User: The target is a FadR/GntR family transcriptional regulator from Rhodoligotrophos: MIEGLRVKRLLADQIAEVLRREIVEGVRSPGSRLPTEQQLAEMFDVGRAAIREAISRLKQDGLVQSRQGLGAFVTETGISTAFRIEPARLDRRELALMFEFRRPLEVDAAGLAAAHRTKAQIGRLREAKEQMAQAIEMGEDGTTADAFFHRCIAEASGNHYFIEFMSFLESSVRGAIMTARQNTAQFPGLGRMVEAEHETVYRSVEAGDVDGARAAMLTHLTNAASRLRLTRPAGPSAKRRKT

The starting minibinder is: RATITAREFRLGDLRLVLYRTRYKDNLELFQLEVYDPDRPDVYTAFFFMRTPDGPRFLGVRRYPVPR

Computed backbone of the complex, before any changes:
Amino acid sequence: MIEGLRVKRLLADQIAEVLRREIVEGVRSPGSRLPTEQQLAEMFDVGRAAIREAISRLKQDGLVQSRQGLGAFVTETGISTAFRIEPARLDRRELALMFEFRRPLEVDAAGLAAAHRTKAQIGRLREAKEQMAQAIEMGEDGTTADAFFHRCIAEASGNHYFIEFMSFLESSVRGAIMTARQNTAQFPGLGRMVEAEHETVYRSVEAGDVDGARAAMLTHLTNAASRLRLTRPAGPSAKRRKT
Amino acid sequence: RATITAREFRLGDLRLVLYRTRYKDNLELFQLEVYDPDRPDVYTAFFFMRTPDGPRFLGVRRYPVPR
Repeated sequence: MIEGLRVKRLLADQIAEVLRREIVEGVRSPGSRLPTEQQLAEMFDVGRAAIREAISRLKQDGLVQSRQGLGAFVTETGISTAFRIEPARLDRRELALMFEFRRPLEVDAAGLAAAHRTKAQIGRLREAKEQMAQAIEMGEDGTTADAFFHRCIAEASGNHYFIEFMSFLESSVRGAIMTARQNTAQFPGLGRMVEAEHETVYRSVEAGDVDGARAAMLTHLTNAASRLRLTRPAGPSAKRRKT
Repeated sequence: RATITAREFRLGDLRLVLYRTRYKDNLELFQLEVYDPDRPDVYTAFFFMRTPDGPRFLGVRRYPVPR
């Protein structure tokens, strides 16, 4: 019973996100009618209760409005600035949440990479580090090289969940990171700072220094968030963790 | 019918639950729930869709933890 309620909630959450994306991206235009609850249940092969809940969430977001006896319709102005999300333009709050979550995952992946590294994995990591240096020398933003470096760390961790999740992060957030960097004030030596941070991570992983690799990655990601202005101005931290 | 698999693991102090849901016609969604002990009343859910070009981020939402 509790498990069945959780399944319905999970399906409703996921279906709402699919439909929300279609509305926001204009696949389902303002004023258009959604498929009926029965049609949606058939399309997703789920129970109608999950569909009703998904539609209820879209109504709460202001993206859909019911007309009694006629069905559910995409609002004419429901895609407001409050819910405007484009694939390459995550809002700053969403990017901050993604980065807040990214940090503990990638720190642990770096530790595991140091513990499980092979010569081949270190060779790929060195290649990724060198691609960053080349991008900086050629005046490029280095976003692709950065993504490659982090993917190599996930691969060296030996944990297929990290590998799969980092693939999701890379493909999903790269455009938003590029946009945030274009909107942030530049300061001299940014590329050299990133290159030095990657070098520290690389050397710790190569040496099999688990604690050093974790610390280097934490520093790198903390600095990266600061450079993107994703961290809020903070008072004194009450506590710091070394995990 | 839609099939759901779940994997739970820990990452530092965080508890992570990854759901994989396969829908009709090979539509596959991932939902990653992140439970932070420093914020025990909420969890953060990340949603992805599998596409031929790789995973595509759908959204992120914060929810209250069910009682």

Where does it sit?

Expert: Its strands lie against target helices, covering one patch around L11, Q14 and R21 and another around F101, Y161, F165 and F168. Every structure and outcome here is computed, and none is measured.

User: The first trial is K24Y. Binder K24, in strand 2, rests against target D45. What happens?

Expert: The edit is disfavored by the calculation. Tyrosine still touches D45, but a positive side chain probably suits that acidic neighbor better. The start remains the running best.

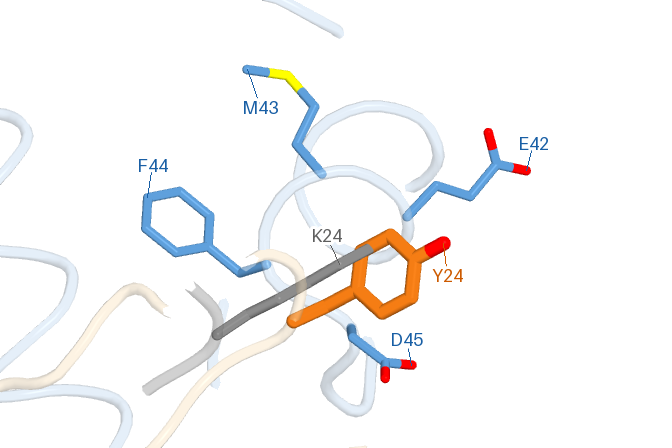
K24Y beside target E42, M43, F44 and D45, with the old side chain gray, the new one orange and target residues blue. Each close-up shows one of several predicted models, with close polar atoms joined by dashes; the discussion ignores those that don't recur across predictions.

User: What about Q31Y? Binder Q31, in strand 3, hydrogen-bonds to target Q14.

Expert: It ranks far worse, and the model cannot place the binder with confidence. A bulky ring may not fit where glutamine makes its hydrogen bond.

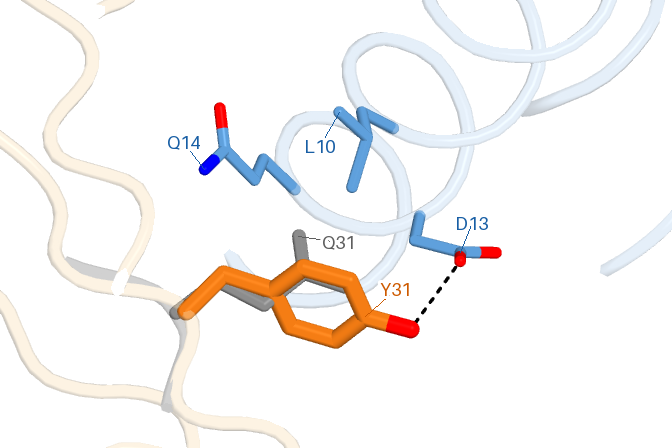
Q31Y with target L10, D13 and Q14.

User: Binder L16, in strand 2, lies against target F101. How does L16I fare?

Expert: Predicted binding is essentially unchanged. Isoleucine only grazes target L105, while binder F9 picks up target Y161, so small shifts may cancel out. The edit is not kept.

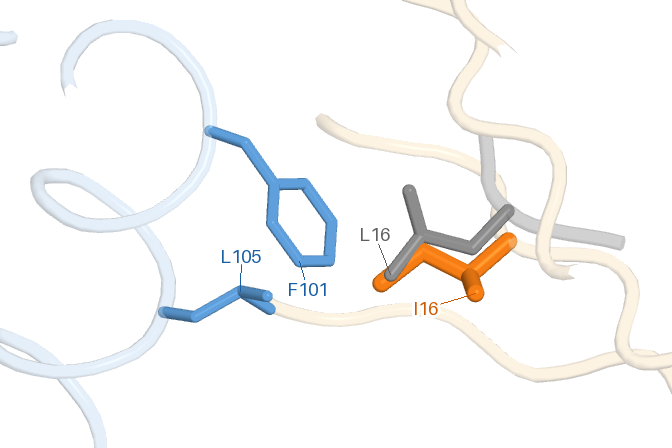
L16I near target F101 and L105.

User: Suppose L16M replaces that leucine, together with F48W in strand 4, where the phenylalanine meets target F165 and F168?

Expert: The pair is predicted to boost binding and becomes the running best. M16 settles against target L105, and W48 keeps both aromatic partners. A flexible chain and a broader ring may fill this hydrophobic surface better, though neither edit can be credited alone.

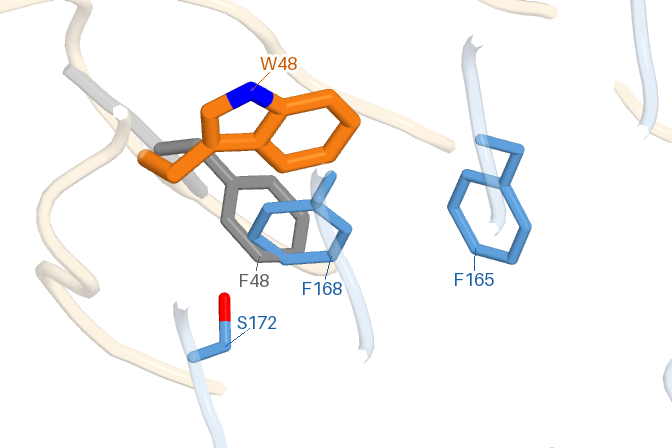
F48W with target F165, F168 and S172.

User: Next come L29F and F46L. Binder L29, in strand 3, contacts target Q14 and V18, and F46, in strand 4, contacts target M98 and F101.

Expert: This design is a far poorer predicted binder, with no reliable placement on the target. Crowding at position 29 or lost aromatic packing at 46 could be responsible, and this trial cannot separate them.

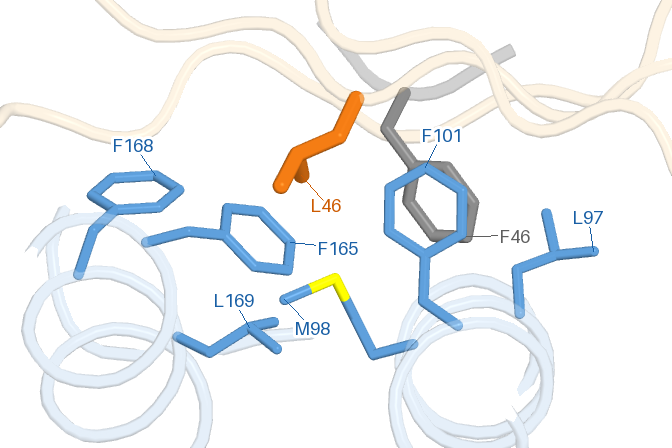
F46L among target L97, M98, F101, F165, F168 and L169.

User: And Y19S? Binder Y19, in strand 2, touches target I2 and L10 and hydrogen-bonds to target R6.

Expert: By the model, it is less likely to bind. Serine retains the R6 bond and the L10 contact but loses I2, which suggests that the ring's surface matters beyond its hydroxyl.

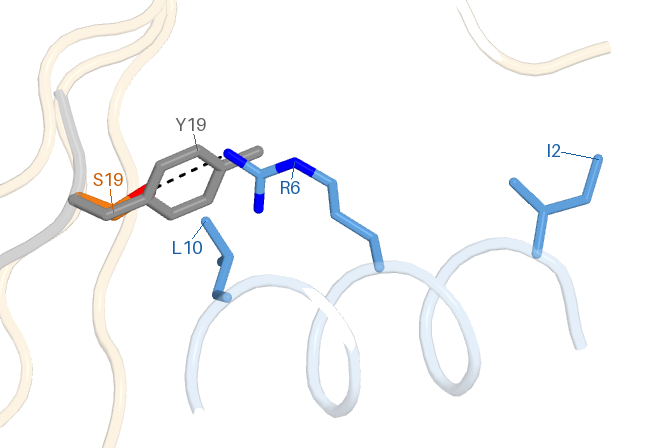
Y19S with target I2, R6 and L10.

User: In strand 1, binder L11 nestles against target L105, D108 and F162. What does L11V do?

Expert: The calculation favors it, and V11 joins the running best. Valine keeps the same partners, while binder L18 gains target Y161 and binder F46 gains target F165. The shorter side chain, well suited to a strand, may let the sheet sit closer.

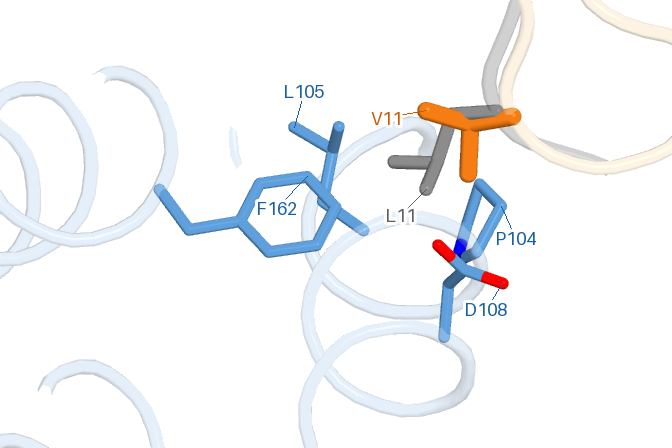
L11V with target P104, L105, D108 and F162.

User: Binder E33, in strand 3, forms a salt bridge with target R9 but lies near negatively charged target D13. What of E33D?

Expert: It ranks about the same and is set aside. Aspartate makes no lasting contact with the target, so losing an attraction and a repulsion together may balance out.

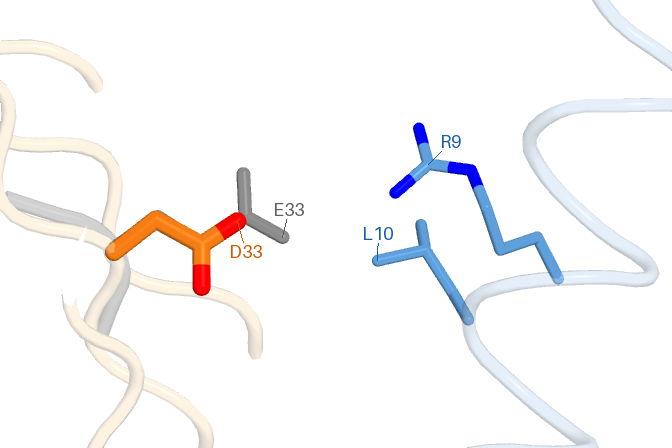
E33D near target R9 and L10.

User: How about F9W, in strand 1, where binder F9 leans on target Y161?

Expert: The calculation has no real preference, so F9 stays. Tryptophan also leans on Y161, and its extra bulk finds no new partner.

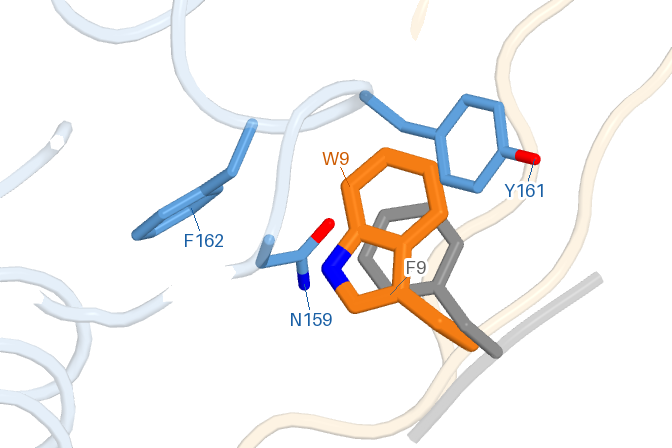
F9W with target N159, Y161 and F162.

User: Now R1Q is paired with F46L. Binder R1, in the opening loop, holds target D45 through a backbone hydrogen bond and a salt bridge. Binder F46 touches target M98, F101, F165 and F168.

Expert: The pair leaves predicted binding about level, and neither edit is kept. Q1 preserves the backbone bond without the salt bridge, and L46 reaches the same hydrophobic partners. Leucine seems tolerable here, which points to L29F as the likelier cause of the earlier large drop.

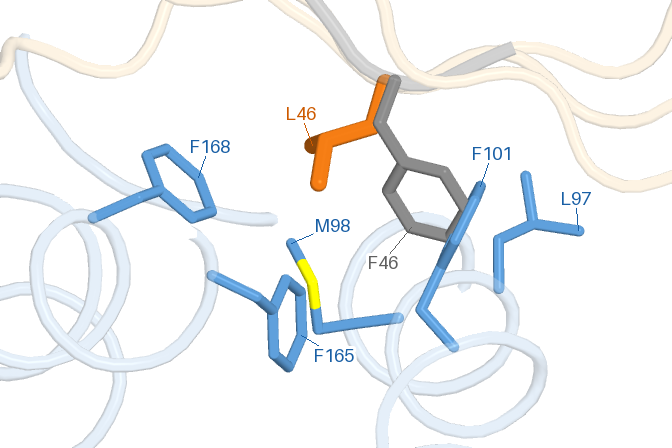
F46L with target L97, M98, F101, F165 and F168.

User: What about L14S with R39F? Binder L14, in strand 2, sits against target F101 and P104, and loop residue R39 forms a salt bridge with target E100.

Expert: Together they are predicted to diminish binding. S14 has no stable partner, and F39 lies against target R232 instead of E100. Binder M16 also loses target L105. The lost hydrophobic packing, the lost charge pair or both could explain the drop.

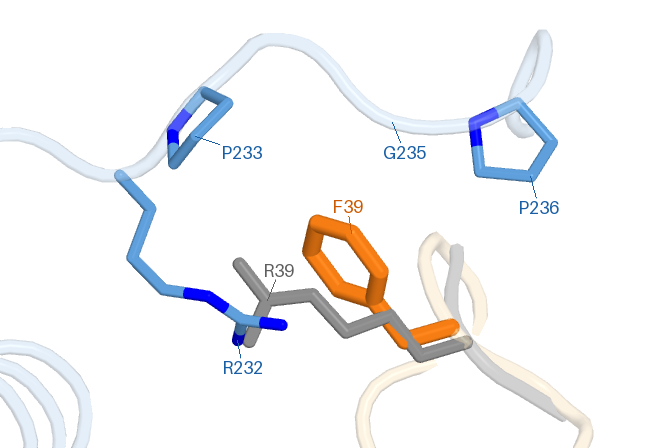
R39F near target R232, P233, G235 and P236, with the old binder laid onto the new pose.

User: Then there are A2P and L18M. Binder A2, in the opening loop, only brushes target L11, D45 and V46, while L18, in strand 2, contacts target Y161.

Expert: This is a better predicted binder and becomes the running best. P2 fits against target L11 and V46, and M18 stays on Y161. Proline may stiffen the loop while adding nonpolar contact, but the gain belongs to the pair.

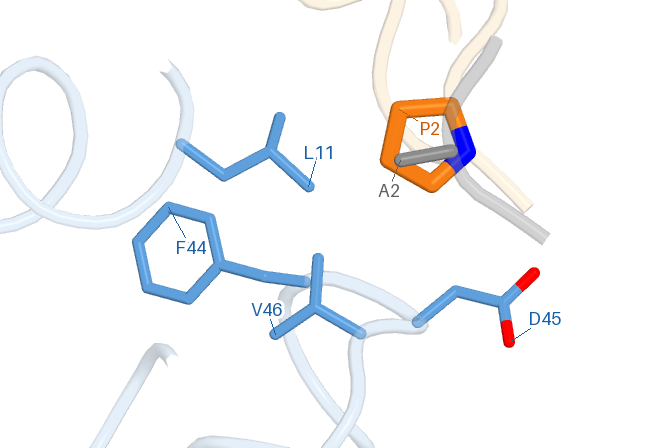
A2P with target L11, F44, D45 and V46.

User: What happens with L29A, given that binder L29 lies on target Q14 and V18?

Expert: It ranks worse. Alanine scarcely reaches Q14 and loses V18, and nearby binder Y23 loses target I15. Alongside the design containing L29F, this suggests a space suited to a medium-sized side chain.

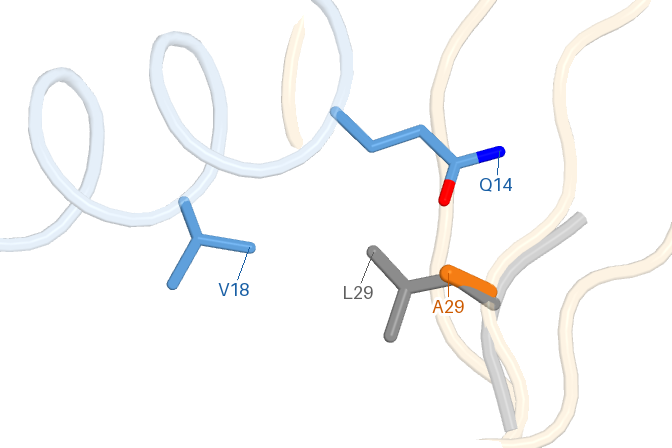
L29A with target Q14 and V18.

User: And F9Y? In the running best, binder F9 makes only light contact with target F162.

Expert: The calculation disfavors it. Tyrosine lies against both target Y161 and F162, while binder V60 loses target M98. These contacts do not clearly explain the result, though an added hydroxyl could be costly to bury.

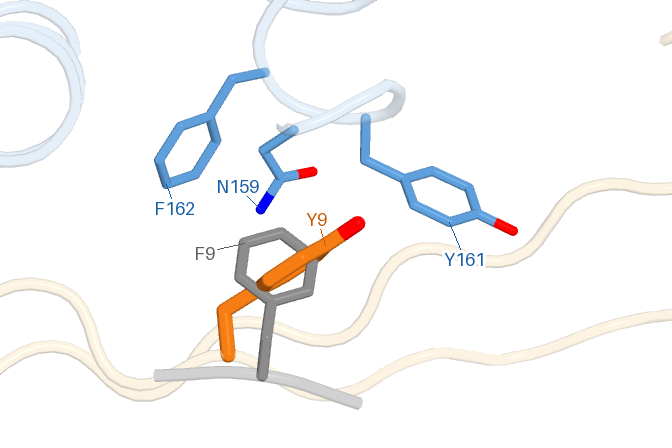
F9Y with target N159, Y161 and F162.

User: Binder F30, in strand 3, now rests on target E164. How does F30V do?

Expert: The model makes it more likely to bind, so it becomes the running best. Valine hardly touches E164, but binder R20 now forms a salt bridge with that residue. Binder F9 also gains target F162, and M16 gains target F165. Removing the ring plausibly clears room for a better partner for the acid.

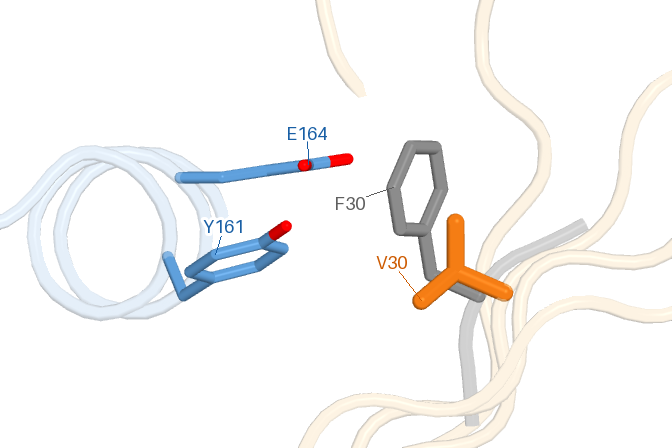
F30V near target Y161 and E164.

User: Which design is best overall?

Expert: The one carrying A2P, L11V, L16M, L18M, F30V and F48W, which ranks far better than the start and has a confidently predicted interface: RPTITAREFRVGDLRMVMYRTRYKDNLELVQLEVYDPDRPDVYTAFFWMRTPDGPRFLGVRRYPVPR

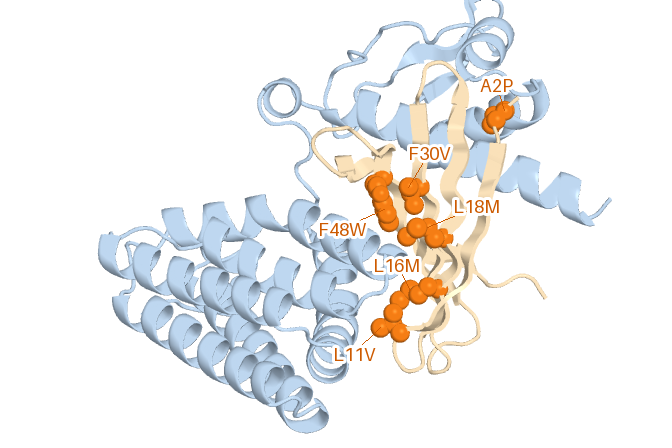
The final complex, with the target pale blue, the binder pale orange and side chains that differ from the start as orange spheres.

User: What does this target want from a binder?

Expert: The predictions favor close hydrophobic packing over target F101, L105, Y161, F162, F165 and F168. The binder supplies it with a compact valine at 11, leucine at 14, methionines at 16 and 18, and aromatic rings at 9, 46 and 48, although leucine appears acceptable at 46. The methionines and W48 are supported only as parts of paired edits.

On the other patch, they favor a ring at binder position 19 and a medium aliphatic side chain at 29. Binder T21, Y23 and Q31 hydrogen-bond to target Q14, though only Q31 is probed by an edit. P2, also from a paired edit, covers target L11 and V46.

Around these patches, the favored design sets positive side chains by target acids: binder K24 near D45, R20 and R50 at E164, and R39 and R62 at E100. A small residue at binder position 30 seems to leave E164 accessible.

The predictions argue against tyrosine at binder positions 9, 24 and 31, a tiny side chain at 19 or 29, probably a ring at 29, and L14S combined with R39F.